The target was a KNR4-like cell wall assembly/cell proliferation coordinating protein from Eubacteriales.

Target sequence: MDYKKNKYFKDLDFGNHLSITIEDLKKVEDAVGISFPQQYKEFMLFSNGAVGEVGDSYLTIWELEDVEEFYEDCCKDNLDNIVLFASDGAKMGYGFDKNKNEYIVSVPLDSLEIDYVGFCANTFHEFIEYLYNFNWDEE

Starting nanobody, numbered sequentially: QVQLVESGGGLVQVGGSLRLSCVVSGSSFYLAKVGWYRQAPGKRREMVADILGKSRITYAGSVKGRFTISRDNAKKTSYLQMNNVKPEDTGVYYCRLEKPLEYWGQGTQVTVSS

The two are predicted to dock like this:
Amino acid sequence: MDYKKNKYFKDLDFGNHLSITIEDLKKVEDAVGISFPQQYKEFMLFSNGAVGEVGDSYLTIWELEDVEEFYEDCCKDNLDNIVLFASDGAKMGYGFDKNKNEYIVSVPLDSLEIDYVGFCANTFHEFIEYLYNFNWDEE
Amino acid sequence: QVQLVESGGGLVQVGGSLRLSCVVSGSSFYLAKVGWYRQAPGKRREMVADILGKSRITYAGSVKGRFTISRDNAKKTSYLQMNNVKPEDTGVYYCRLEKPLEYWGQGTQVTVSS
């Protein structure tokens, strides 16, 4: 996919930062105990993170090392089935659920509690479309 | 290791201007949220301004219109331009980096004198 021309991805800033490899992804998969969705891996091989607008939503996709560090520091003991990989730049995090076909879920970053986990999308591309078609007007 | 170093603090007259700088090392910068916080004597640390990405900027109401946050990603530096300063702007100003874990600088003192 050409992310720089795609309707849903084009307003993200991909920046210039160190590239990652498939081997880097495999190492983090082993460390956090997940098999990352293929669509997410393809994106991360194109760009190790991104920040910007997705429609009227704001999205930060974290660098791979930050995914690992955040899981180890904040989630491993309390929310171990969720691997956070992104946030809205404010209070909401987004993660893969290890036990539900790596569905993408939302988690409030100030609590990181299972009771507040919400479903977003089945796939990484559907997640981006979910954000694009949403919804600052919603309560 | 991530380090944040603030500079540019000092004594400034009421109504004057001052520019603070925060240089970040040991981390990539452009994906991070960078913020400025301040703590006056006897008060809690409060947000002054932050910036994420190219243009997502937030200001505390007390500084809106007087202070401007900016970033230079090539220099891994954030700036806080403080104009028309007031006595209540006195305090220690801290740089904060969120990636997504948070990091703080050691602070720089700003003192507004009449």

All structures and binding effects here were computed, not measured.

## Candidate 1: S28N and G53N

The binder's Ser28 hydrogen-bonded to target Glu63, while Gly53 grazed target Val51 and Tyr58. The variant's affinity was estimated to be far below that of the parent sequence, so the starting design stayed. No reliable pose emerged, leaving the cause unclear.

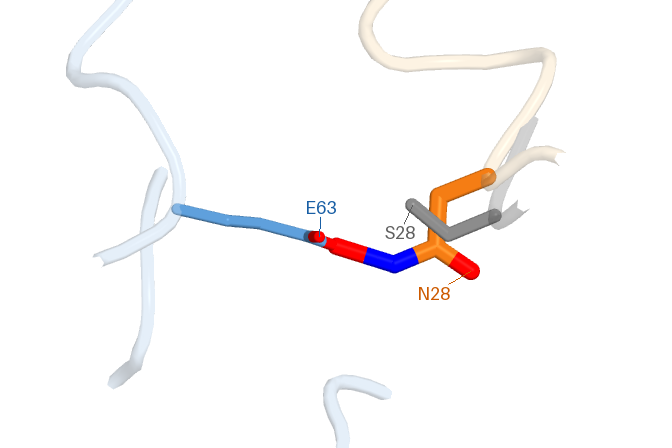
S28N near target Glu63, with the old side chain gray, the new one orange and the target blue. These views use one predicted model apiece and draw its polar contacts as dashes; the text follows the consensus of the predictions, so the two can differ.

## Candidate 2: R56F and Y103E

Arg56 rested on target Tyr58, and Tyr103 brushed target Glu69. Modelled with the target, this variant seemed a much weaker binder and was dropped. It had no dependable pose either, though Glu103 may have been repelled by the acidic target helix carrying Glu69.

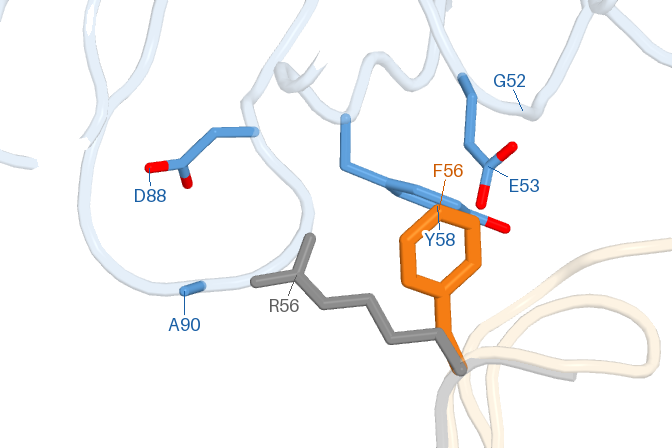
R56F, laid onto the parent's pose, near target Glu53, Tyr58 and Asp88.

## Candidate 3: R56M

This substitution replaced only the arginine lying against target Tyr58. It was expected to raise affinity, and the variant became the parent sequence. Met56 packed on target Tyr58 and Gly89, and the binder's Leu52 gained contact with target Thr60. A flexible, nonpolar side chain probably fitted this surface well.

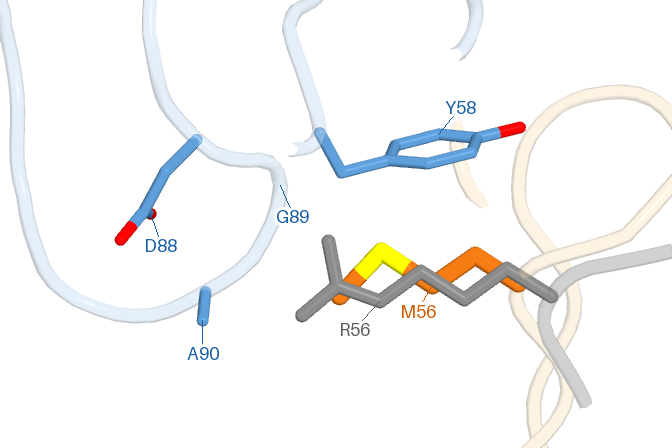
R56M beside target Tyr58 and Gly89.

## Candidate 4: Y30G and L101V

Tyr30 lay against target Phe14, Gly15 and His17, hydrogen-bonding to His17 and the Phe14 backbone. Leu101 packed on target Phe70 and Asp73. Carrying both substitutions, the binder was predicted to be weaker, and the parent stayed. Gly30 only skimmed target Val51, while Val101 met target Glu69. Lost packing probably outweighed a new hydrogen bond from the binder's Tyr103 to Glu69.

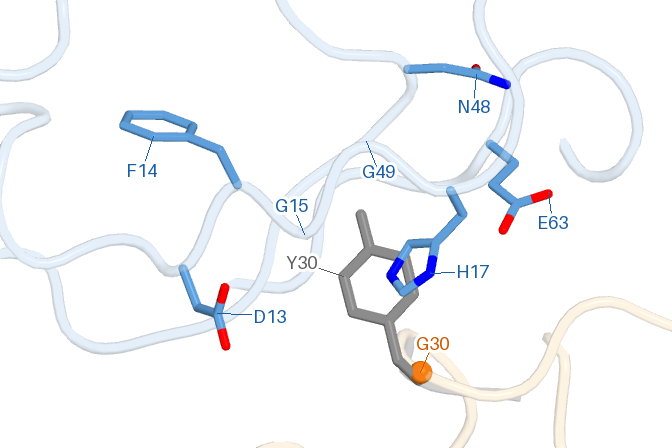
Y30G beside target Phe14, Gly15 and His17.

## Candidate 5: L31I and L101R

Leu31 sat on target Gly49, Ala50, Val51 and Glu63, and Leu101 on target Phe70 and Asp73. Following these substitutions, the target was predicted to be bound about as well as by the parent, which was retained. Arg101 formed a salt bridge with Asp73, but Ile31 lost Val51 and the binder's Leu52 lost target Thr60. Gains and losses may have cancelled.

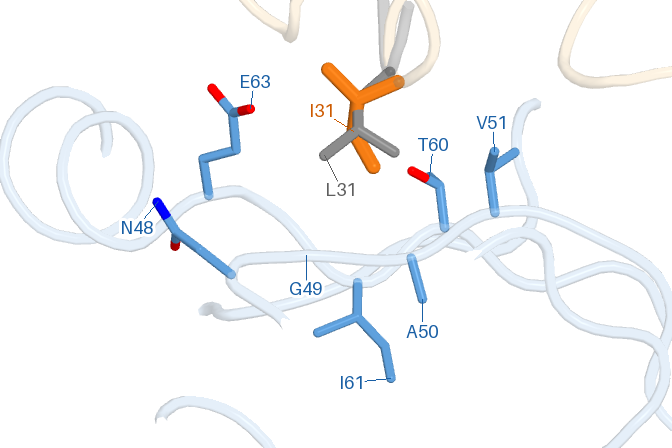
L31I near target Gly49, Ala50, Val51 and Glu63.

## Candidate 6: L101I and Y103H

Leu101 contacted target Phe70 and Asp73, whereas Tyr103 hardly reached target Glu69. These substitutions left predicted binding about as it was and were not adopted. Ile101 kept the leucine's partners and added Glu69, while His103 made no lasting contact. Apparently the isomer could stand in for leucine, and Tyr103 contributed little.

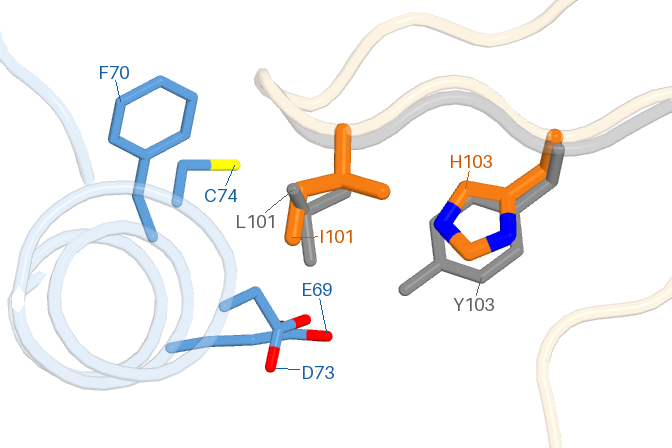
L101I and Y103H near target Glu69, Phe70 and Asp73.

## Candidate 7: Y30W and L101R

Tyr30 engaged target Phe14, Gly15 and His17, and Leu101 lay on target Phe70 and Asp73. The variant's affinity was estimated to exceed the parent's, so both substitutions were carried forward.

Trp30 gave up the tyrosine's hydrogen bonds but spread over target Phe14, Gly15, Gly49, Ala50 and Val51. Arg101 formed salt bridges with target Glu69 and Asp73, and the binder's Lys54 reached target Asp13. Glycines leave backbone exposed, which plausibly suited the broad indole ring, although neither substitution was tested alone.

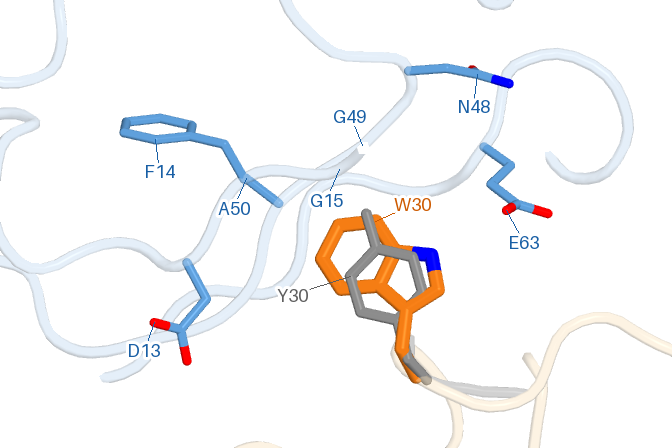
Y30W beside target Phe14, Gly15, Gly49 and Ala50.

## Candidate 8: M56R

Met56, packed on target Tyr58 and Gly89, reverted to arginine. In the modelled complex, the variant seemed about as good a binder as the parent, and methionine stayed. Arg56 kept Tyr58 and hydrogen-bonded to the backbone of target Asp88, perhaps compensating for Gly89. Methionine's earlier advantage thus appeared to depend on the surrounding sequence.

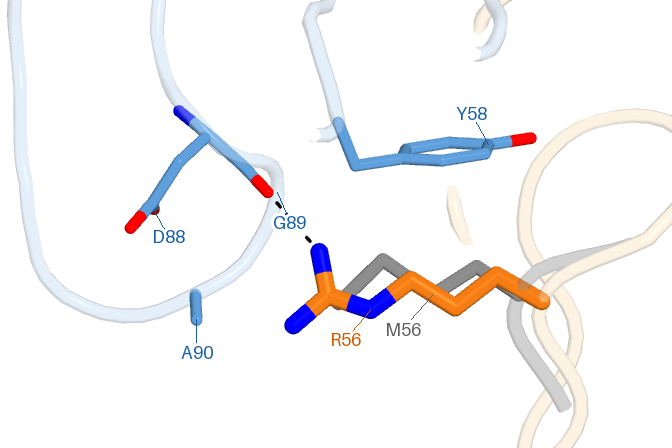
M56R near target Tyr58, Asp88 and Gly89.

## Candidate 9: K99E and R101I

Lys99 formed salt bridges with target Glu63 and Asp66, and Arg101 with target Glu69 and Asp73. The substitutions were expected to lower affinity sharply and were discarded. No trustworthy pose was found. Removing both positive charges and adding a negative one probably set the loop against this acidic surface, and isoleucine's earlier tolerance made Glu99 the stronger suspect.

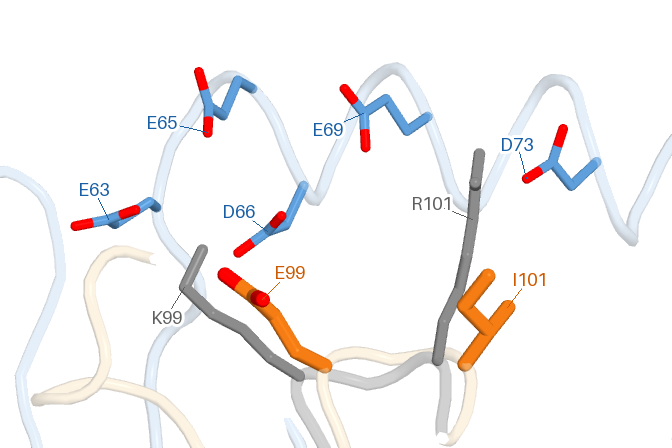
K99E and R101I, laid onto the parent's pose, near target Glu63, Asp66, Glu69 and Asp73.

## Candidate 10: G53D and M56G

Gly53 lightly touched target Val51 and Tyr58, while Met56 packed on target Tyr58 and Gly89. With these substitutions, the binder was predicted to be far weaker than the parent, which remained.

Asp53 sat near the like-charged target Asp13, and Gly56 held no steady contact. The binder's Leu52 lost Val51 and its backbone hydrogen bond to Tyr58, and Lys54 lost its packing on Asp13. Repulsion and missing bulk probably loosened the loop.

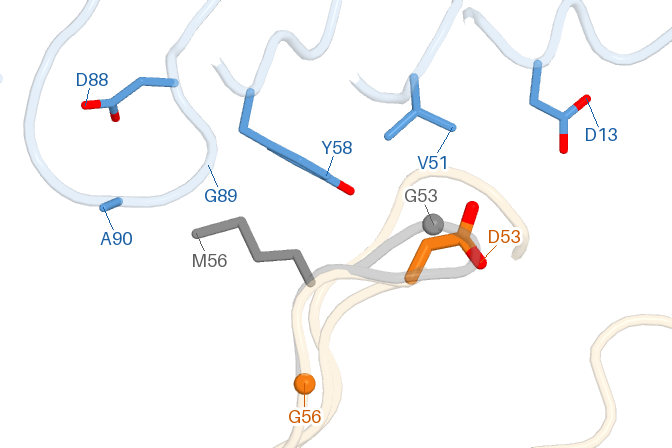
G53D and M56G near target Asp13, Val51, Tyr58 and Gly89.

## Candidate 11: W30V and K54N

Trp30 covered the target patch around Phe14 and Gly49, and Lys54 formed a salt bridge with target Asp13. After the substitutions, the target was predicted to be bound less well, so neither was kept. Val30 merely grazed target Val51, and Asn54 target Tyr58. A new contact between the binder's Leu31 and target His17 apparently could not replace the ring and the charge.

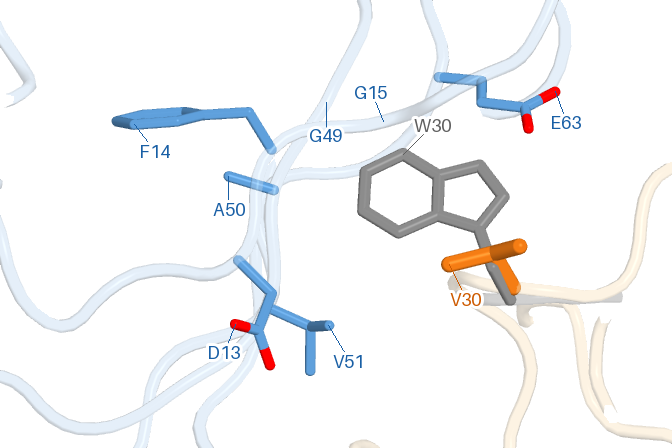
W30V near target Phe14, Gly15, Gly49 and Val51.

## Candidate 12: L31I and K54R

Leu31 packed on target Gly49, Ala50, Val51 and Glu63, while Lys54 paired with target Asp13. Together the substitutions strengthened predicted binding, giving a new parent sequence. Ile31 again lost Val51, Arg54 preserved the packing and salt bridge with Asp13, and the binder's Lys99 added a bridge to target Glu65. Better charge pairing may have helped, but these small shifts did not clearly explain the gain.

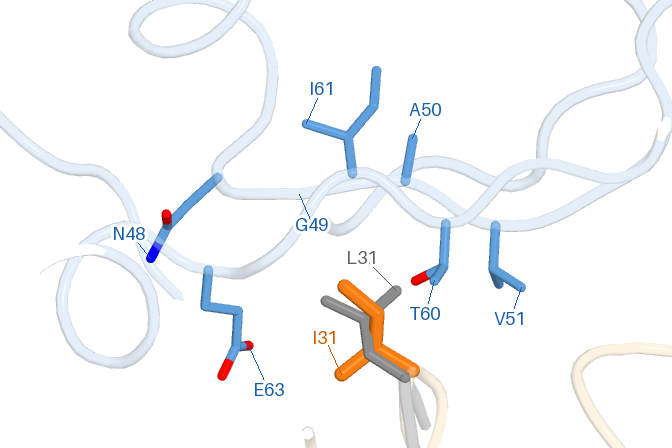
L31I near target Gly49, Ala50, Val51 and Glu63.

## Candidate 13: G53V and K99N

Gly53 skimmed target Val51 and Tyr58, and Lys99 bridged target Glu63, Glu65 and Asp66. The variant's estimated affinity fell far below the parent's, and it was set aside.

Val53 packed on Val51, but Asn99 scarcely reached Asp66. The pose shifted, separating the binder's Ile31 from Glu63 and Leu52 from Tyr58. Lost salt bridges, crowding at position 53, or both could have been responsible.

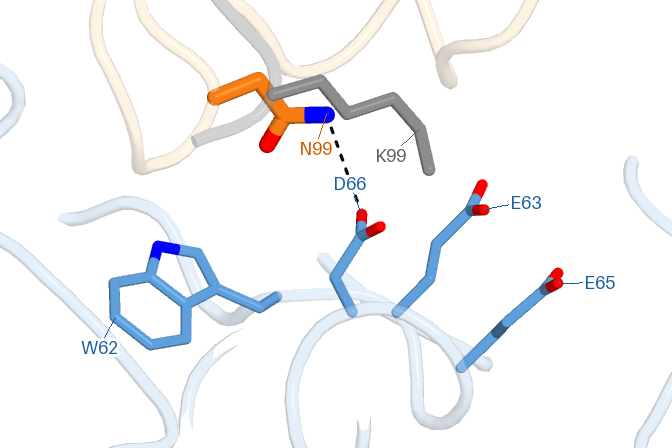
K99N near target Glu63, Glu65 and Asp66.

## Candidate 14: L52P and P100S

Leu52 packed on target Val51, Tyr58 and Gly89, with a backbone hydrogen bond to Tyr58. Pro100 lay on target Trp62, Asp66 and Phe70. Modelled in complex, the variant appeared much weaker, and the parent stood.

Pro52, which has no backbone NH, kept only the Tyr58 packing, and Ser100 only Trp62. Contacts elsewhere were reshuffled. Both losses probably mattered, as might the altered loop shapes.

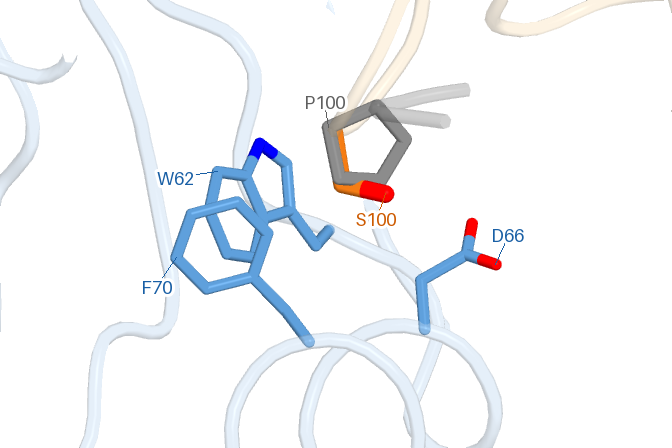
P100S beside target Trp62, Asp66 and Phe70.

## Candidate 15: S28N and M56Y

Ser28 hydrogen-bonded to target Glu63, and Met56 rested on target Tyr58 and Gly89. The pair was expected to reduce affinity and was not retained. Both new residues kept those partners, but the binder's Ser55 lost a hydrogen bond to target Glu53. The stiff ring may have nudged its neighbor, though the contacts explained little.

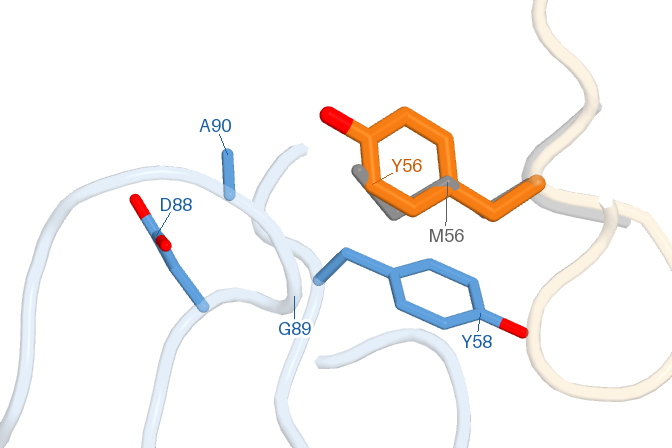
M56Y beside target Tyr58 and Gly89.

## Candidate 16: S28G and S55V

Ser28 and Ser55 hydrogen-bonded to target Glu63 and Glu53, respectively. Carrying these substitutions, the binder was predicted to be far weaker, leaving the parent in place. Gly28 hardly touched Glu63, and Val55 only packed on Glu53. The binder's Ile31 gained target Val51, while Met56 lost target Gly89. Depriving both carboxylates of a hydroxyl partner was the likely cost.

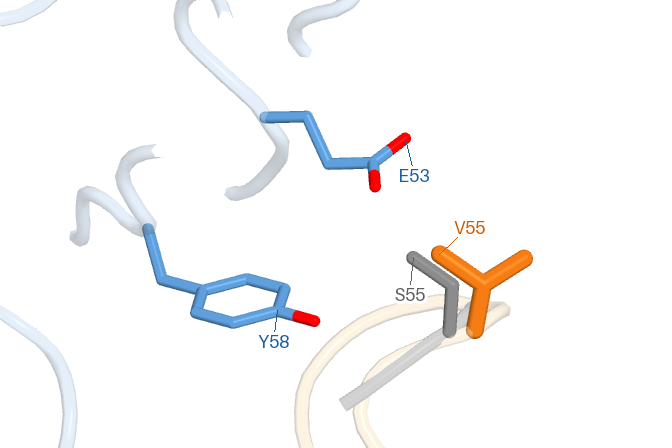
S55V near target Glu53 and Tyr58.

## What the predictions favored

The best design was candidate 12, carrying Y30W, L31I, K54R, R56M and L101R. It had a confidently modelled interface and was predicted to bind far better than the start.

Final sequence: QVQLVESGGGLVQVGGSLRLSCVVSGSSFWIAKVGWYRQAPGKRREMVADILGRSMITYAGSVKGRFTISRDNAKKTSYLQMNNVKPEDTGVYYCRLEKPREYWGQGTQVTVSS

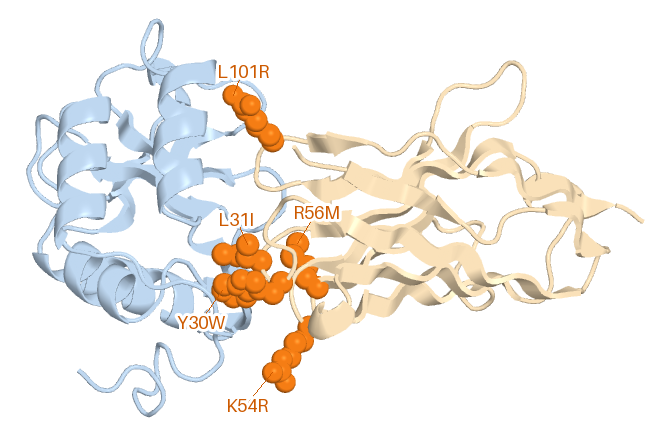
The final complex, with the target pale blue, the binder pale orange and the changed side chains as orange spheres.

The predictions favored positive charge facing this acidic target: Lys99 at target Glu63, Glu65 and Asp66, and Arg54 at target Asp13. Arg101 paired with target Asp73, though leucine or isoleucine also served there. Serines at binder positions 28 and 55 supplied hydrogen bonds to target glutamates, and the unvaried Lys33 bonded to the backbone of target Gly89.

For packing, the models favored a large aromatic at binder position 30 over target Phe14 and Gly49, with isoleucine or leucine at 31. Leu52 and a long, flexible residue at 56 covered target Tyr58, while Pro100 met target Trp62 and Phe70.

The changes to avoid were new acidic residues, any replacement of Gly53, small residues at 30, glycine or aromatics at 56, and loss of Leu52, Lys99, Pro100 or the serine hydrogen bonds. These all came from paired substitutions, so their individual effects on predicted binding remained uncertain.